A helical methionine, flanked by glycines and polar loop residues, was the most distinctive residue of the site that an antibody Fv covered on ubiquitin-related modifier 1 from Aspergillus oryzae. All structures and outcomes described here were computed, and none rested on an affinity measurement.

Target sequence: MTTDTEINPESARPEAHGSLSVTVEFTGGLEMLFSNERKHSVTLPARLSDGGRPSISFLLEYLVKNVMKDERKELFMLEDNVRPGILVLINDADWELEGEEKYELQPADNIVFVSTLHGG

Starting Fv: VH: QVQLVQSGAEVKKPGASVKVSCKASGYTFTDYVINWMRQAPGQGLEWMGWIIIIFGFSTYADKFQGRVTFTLDTSISTAYMELSRLRSDDTAVYYCARTELDSGQRLDYWGQGTLVTVSS VL: DVVMTQSPLSLPVTLGQPASISCRSSQSLLNSDGDNLLHWYLQKPGQSPQLLIYLGSNRFSGVPDRFSGSGSGTDFTLKISRVEAEDVGVYYCMQISPQPYTFGQGTKLEIK

Numbering was sequential along each chain. Antibody residues are marked heavy or light, and all others belong to the target. Initially, heavy V33, W50, I52 and Q105 surrounded the target methionine, M32. Heavy CDR2 also reached L75, R83, S115 and L117, while the light chain hydrogen-bonded to the loop from N36 to K39.

The first design, heavy L101->N + light I96->T, had lower predicted affinity than the starting sequence. Heavy L101 had grazed G28, G29 and E31, and light I96 had rested against N36. Both substitutions added polarity, but no reliable pose emerged to explain the decline.

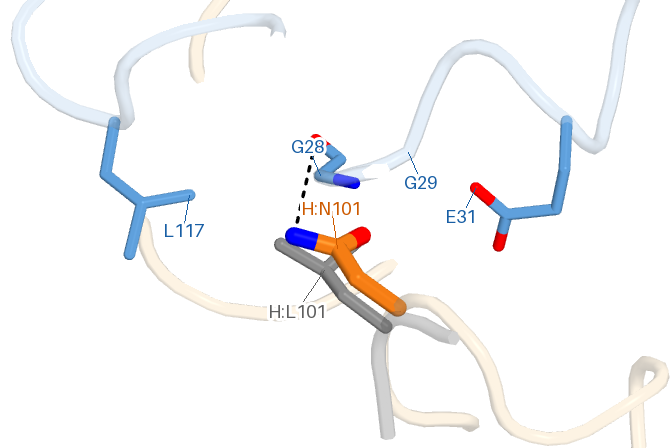
Heavy L101->N near target G28, G29 and E31, with the old side chain in gray, the new one in orange and target residues in blue. In every panel, a dashed line is a polar contact in that particular model; the text follows the consensus of the predictions, so the two can differ.

Heavy F55->T + heavy S58->Y left predicted affinity essentially unchanged, and the parent sequence was kept. The threonine retained little of the phenylalanine's contact with S115. Heavy position 58 still bonded to R72 through its backbone, which may explain why a larger side chain was tolerated.

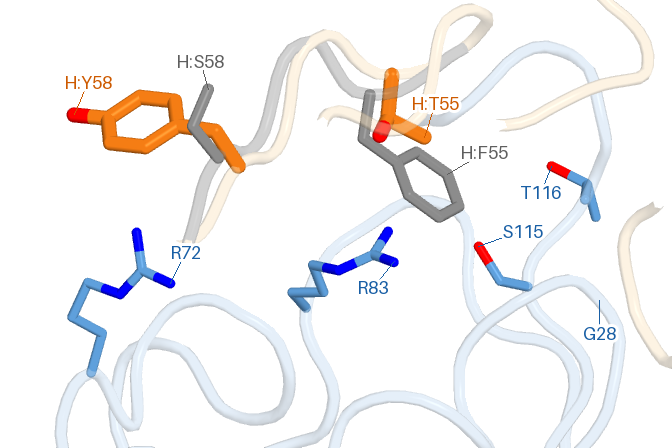
Heavy F55->T + heavy S58->Y beside target R72, R83 and S115.

The combination heavy I54->N + heavy F57->Y + heavy T99->A + light S97->G was inferior by the score. Heavy I54 had lain against L117, and heavy F57 against L75 and R83. Polar groups may have suited these leucine surfaces poorly, although the new pose was too uncertain to tell.

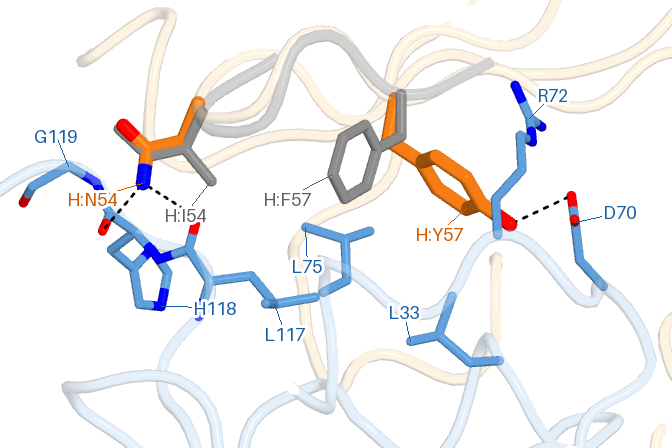
Heavy I54->N + heavy F57->Y near target L75 and L117, with the old binder laid onto the new pose.

With heavy T99->N + light P98->D, predicted affinity was higher, and this design became the parent sequence. Neither original residue had made steady contact, and the replacements only brushed M32 and K69, respectively. Elsewhere, heavy Q105 and light L37 gained contacts with N36, so the benefit may have been indirect.

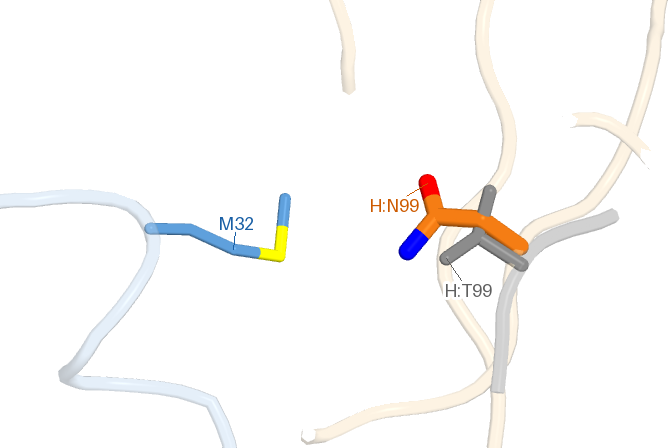
Heavy T99->N next to target M32.

Heavy I52->W + heavy F55->L + heavy Q105->M + light S32->Q was expected to enhance affinity greatly, and all four were carried forward. Where isoleucine had met only M32, the broad indole also covered G29, L30 and S115. Heavy L55 lay against R83 and L117 instead of S115, and heavy M105 kept the packing on M32 and N36 but lost the hydrogen bond to N36. The longer light Q32 exchanged side-chain bonds to E37 and the K39 backbone for bonds to S41. Better coverage probably contributed, but no substitution was isolated.

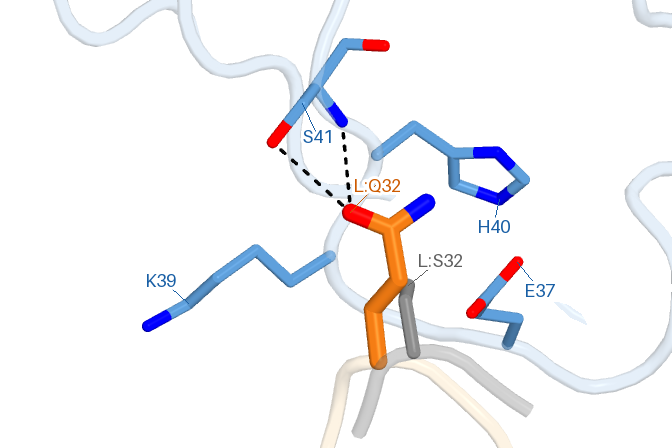
Light S32->Q along target E37, K39, H40 and S41.

Next, heavy T30->D + heavy D102->S + heavy M105->E + light D33->N gave much lower predicted affinity. Heavy E105 scarcely reached M32 and N36, light N33 lost the bonds to the R38 and K39 backbone, and heavy W52 lost its packing on M32 and S115. New hydrogen bonds from heavy D30 and S102 evidently did not compensate. A carboxylate beside the nonpolar M32 was one plausible cost.

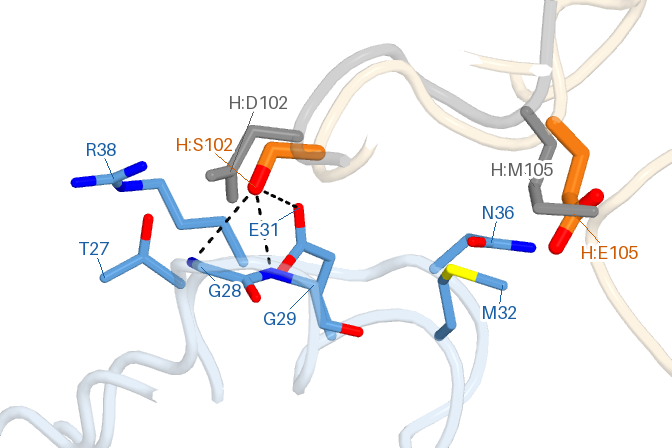
Heavy D102->S + heavy M105->E around target G28, E31, M32 and N36.

The pair heavy T30->S + light Y101->L was expected to reduce affinity. Heavy T30 had made only a glancing contact with G119, whereas light Y101 had formed a hydrogen bond to N36 that a leucine side chain could not. That loss was a likely contributor, along with reduced heavy CDR2 packing on S115, L117 and H118.

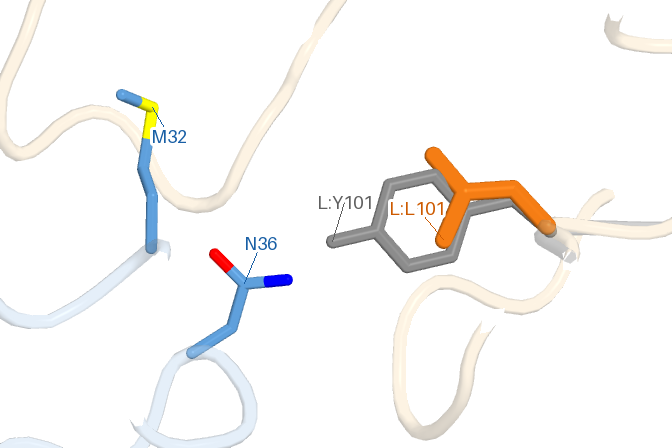
Light Y101->L near target M32 and N36.

Heavy W52->I + heavy L55->W + heavy M105->Q + light Q32->S was inferior to the parent sequence by the score. Heavy I52 touched only M32, while heavy W55 took over G29, L30 and S115. Heavy Q105 regained its bond to N36, and light S32 no longer reached S41. The relocated tryptophan apparently could not offset the three reversions.

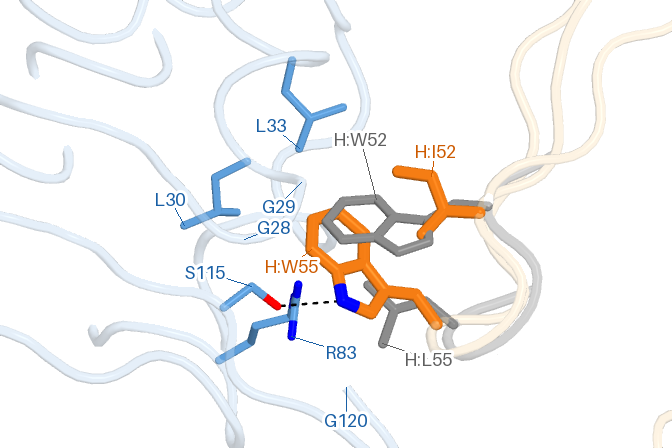
Heavy L55->W + heavy W52->I facing target G29, L30, L33 and S115.

For light N31->D + light Q32->S, predicted affinity was lower. The serine again bonded to E37 and K39 rather than S41, and the aspartate stayed against E37, where a like charge may have been unfavorable. Light D33 gained a salt bridge with K39, but heavy W52 lost contact with L30 and S115.

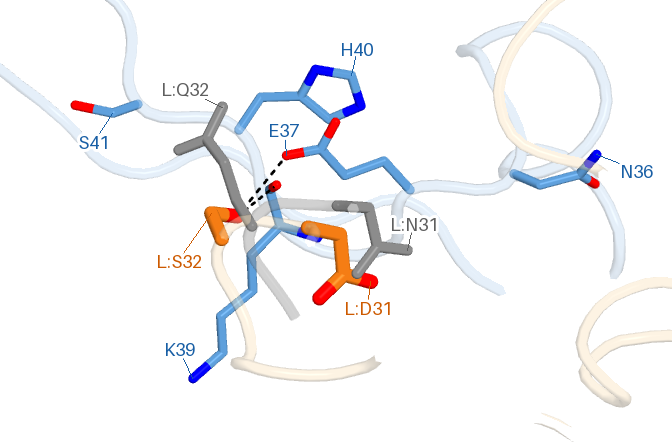
Light Q32->S + light N31->D beside target E37, K39 and S41.

Heavy M105->Q + light Q32->S + light S97->G + light Y101->F was also expected to reduce affinity. N36 gained a hydrogen bond from heavy Q105 but lost one with the removal of the tyrosine hydroxyl. The bonds to S41 disappeared, and light position 97 remained at the fringe of S35. The lost polar contacts offered a plausible explanation.

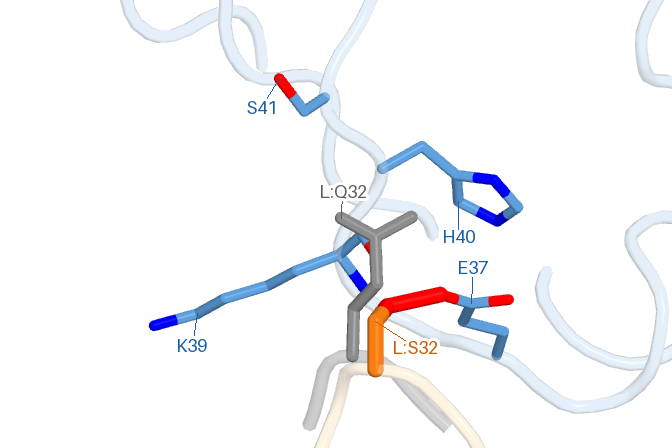
Light Q32->S with target E37, K39, H40 and S41.

The design heavy W52->I + heavy D102->S was far inferior by the score. Isoleucine gave up the contacts with G29, L30 and S115. Serine replaced the like-charge approach to E31 with a hydrogen bond, but lost the packing on T27 and bonded to the backbone of G29 instead of G28. Any relief of repulsion appeared too small to cover these losses.

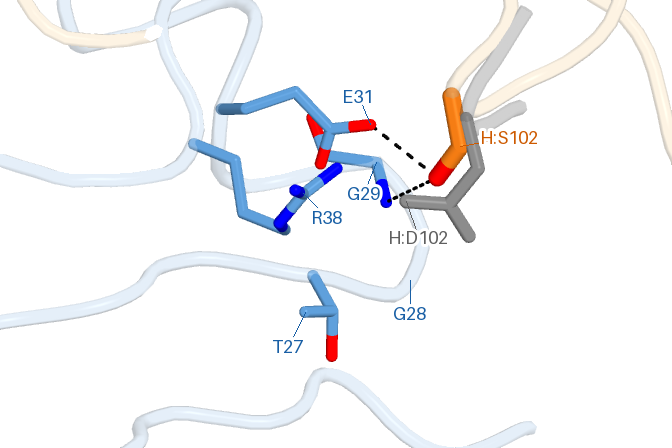
Heavy D102->S among target T27, G28, G29 and E31.

Heavy T30->Q + heavy L101->H lowered predicted affinity sharply. The glutamine made no steady contact. In the parent sequence, heavy L101 lay over G28 and G29, whereas the histidine met H118, and heavy W52 lost its hold on L30, M32 and S115. This suggested a wider disturbance of the central packing.

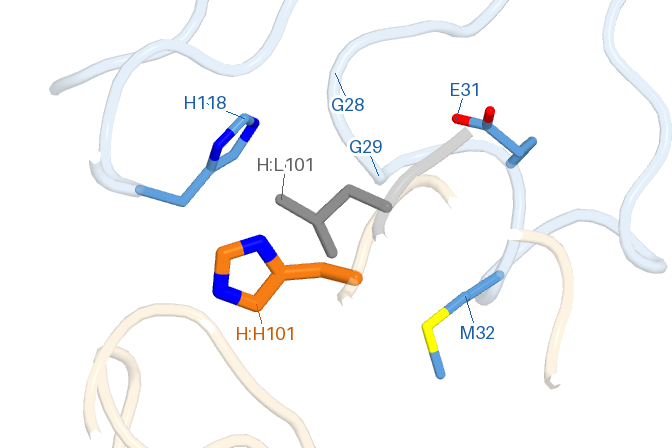
Heavy L101->H near target G28, G29 and H118.

Heavy S58->T + light I96->V was superior by the score and became the parent sequence. Both positions kept their backbone hydrogen bonds, to R72 and N36 respectively. The smaller valine no longer packed against N36, and heavy F57 gained contact with R83. These small changes did not clearly explain the gain.

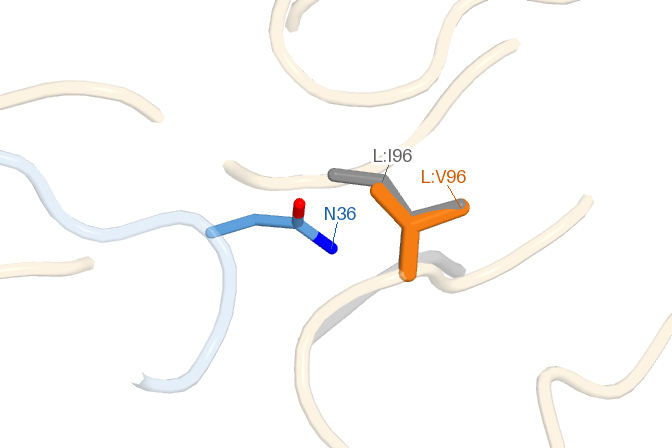
Light I96->V next to target N36.

Against this parent, heavy F57->M + light N31->R had lower predicted affinity. The methionine kept L75 but traded R83 for L33, perhaps because a flat ring suited the arginine better. Light R31 bonded to the N36 backbone without forming a salt bridge to E37, and its neighbors lost bonds to the backbone of R38 and S41.

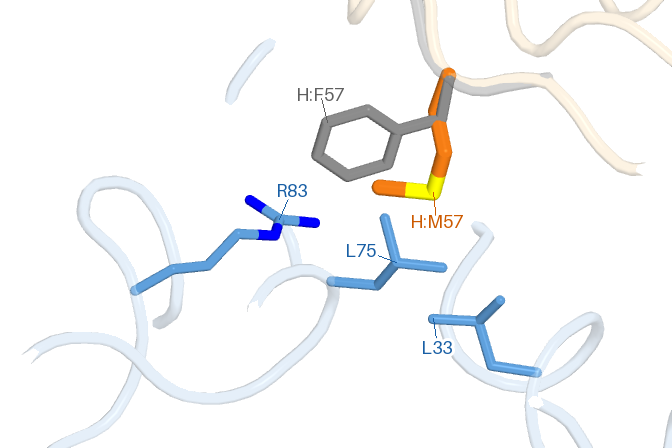
Heavy F57->M among target L33, L75 and R83.

Light N31->H + light V96->T was inferior by the score. The histidine added contact with S35 and a hydrogen bond to E37, and the threonine preserved the backbone bond to N36. The cost may have arisen elsewhere, as heavy W50 parted from L33, and heavy T59 and light D33 lost bonds to R72 and R38, respectively.

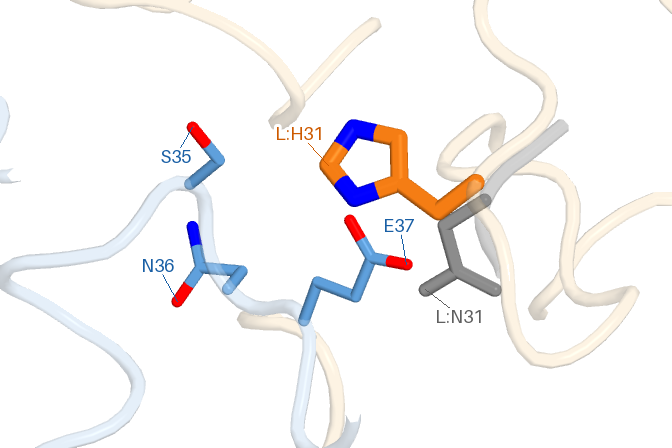
Light N31->H beside target S35, N36 and E37.

Heavy W52->I + heavy F57->L + heavy M105->Q + light V96->I was expected to reduce affinity substantially. Heavy I52 retained only M32, heavy L57 retained only L75, and heavy W50 lost L33. Heavy Q105 and light I96 restored contacts with N36, but removing two aromatic side chains probably outweighed them.

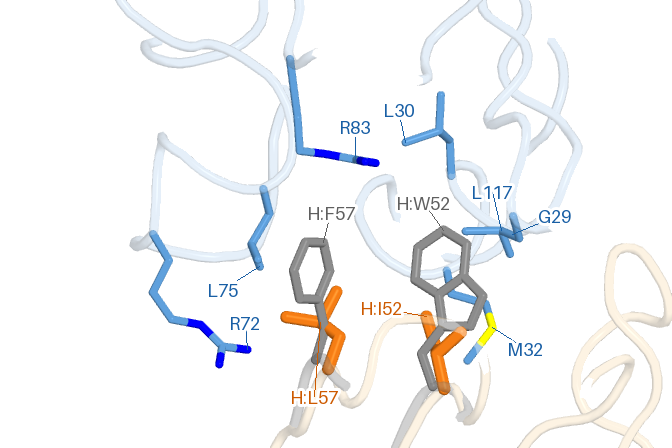
Heavy W52->I + heavy F57->L facing target G29, L30, M32, L75 and R83.

With heavy L101->S + light Q32->Y, predicted affinity was much lower. The substitutions removed the leucine covering G28 and G29 and put a bulky ring where glutamine had fitted along E37, H40 and S41. The complex could not be modelled with confidence, so the cause remained unresolved.

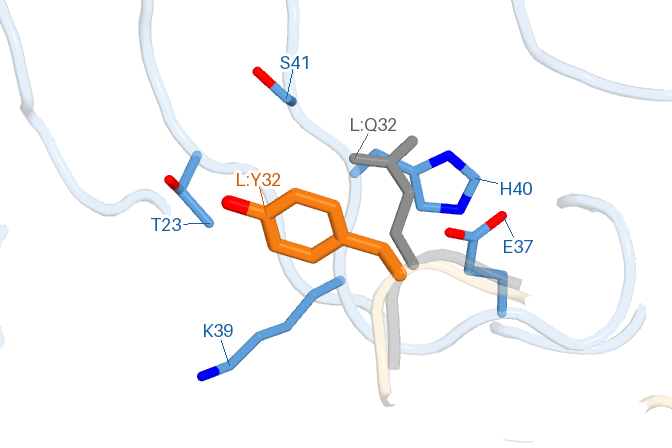
Light Q32->Y near target E37, H40 and S41.

Heavy W50->L + heavy L101->H + light N31->S + light V96->T was markedly inferior by the score. Heavy L50 kept M32 but lost L33, while the other three positions held their contacts, the histidine this time staying over G28 and G29. Heavy W52 shifted from S115 to L33, and heavy F57 left R83. A disrupted aromatic cluster was a possible cause.

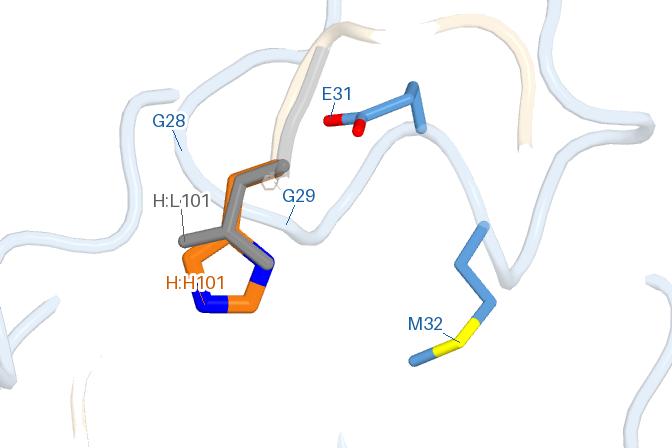
Heavy L101->H with target G28, G29, E31 and M32.

The best design overall carried heavy I52->W + heavy F55->L + heavy S58->T + heavy T99->N + heavy Q105->M + light S32->Q + light I96->V + light P98->D. Its predicted affinity was far higher than that of the starting Fv, and its interface was modelled with confidence.

Final Fv: VH: QVQLVQSGAEVKKPGASVKVSCKASGYTFTDYVINWMRQAPGQGLEWMGWIWIILGFTTYADKFQGRVTFTLDTSISTAYMELSRLRSDDTAVYYCARNELDSGMRLDYWGQGTLVTVSS VL: DVVMTQSPLSLPVTLGQPASISCRSSQSLLNQDGDNLLHWYLQKPGQSPQLLIYLGSNRFSGVPDRFSGSGSGTDFTLKISRVEAEDVGVYYCMQVSDQPYTFGQGTKLEIK

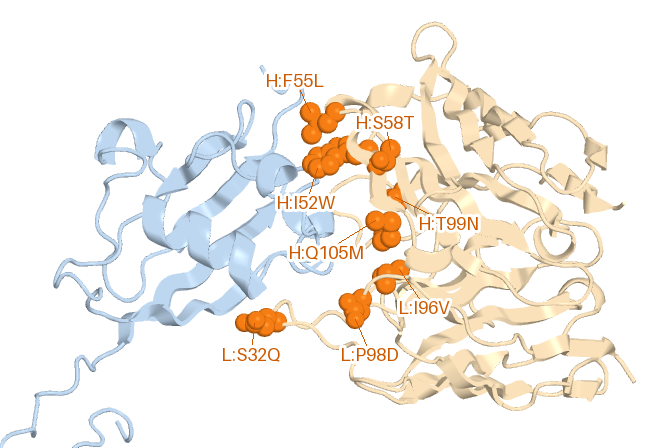
The whole final complex, with the target in pale blue, the binder in pale orange and side chains that differ from the start as orange spheres.

Taken together, the predictions favored a nonpolar enclosure around M32, built from tryptophans at heavy 50 and 52, valine at heavy 33 and methionine at heavy 105. Beside it, they favored leucine at heavy 101 over G28 and G29, where the lack of side chains allowed close packing, and phenylalanine at heavy 57 against L75 and R83. The polar edge was best matched by hydrogen-bonding groups: glutamine at light 32 to reach S41, aspartate at light 33 for the R38 and K39 backbone, and tyrosine at light 101 for N36. Heavy 58 and light 96 bonded through their backbones, with threonine and valine preferred as a pair.

Because substitutions always came in groups, each of these preferences remained an inference. The predictions disfavored designs that removed the aromatic rings at heavy 50, 52 or 57, made heavy 101 polar, placed a negative charge at heavy 105, shortened light Q32, or replaced heavy D102, light N31 or light Y101. Added hydrogen bonds or salt bridges did not rescue designs that had lost packing around M32.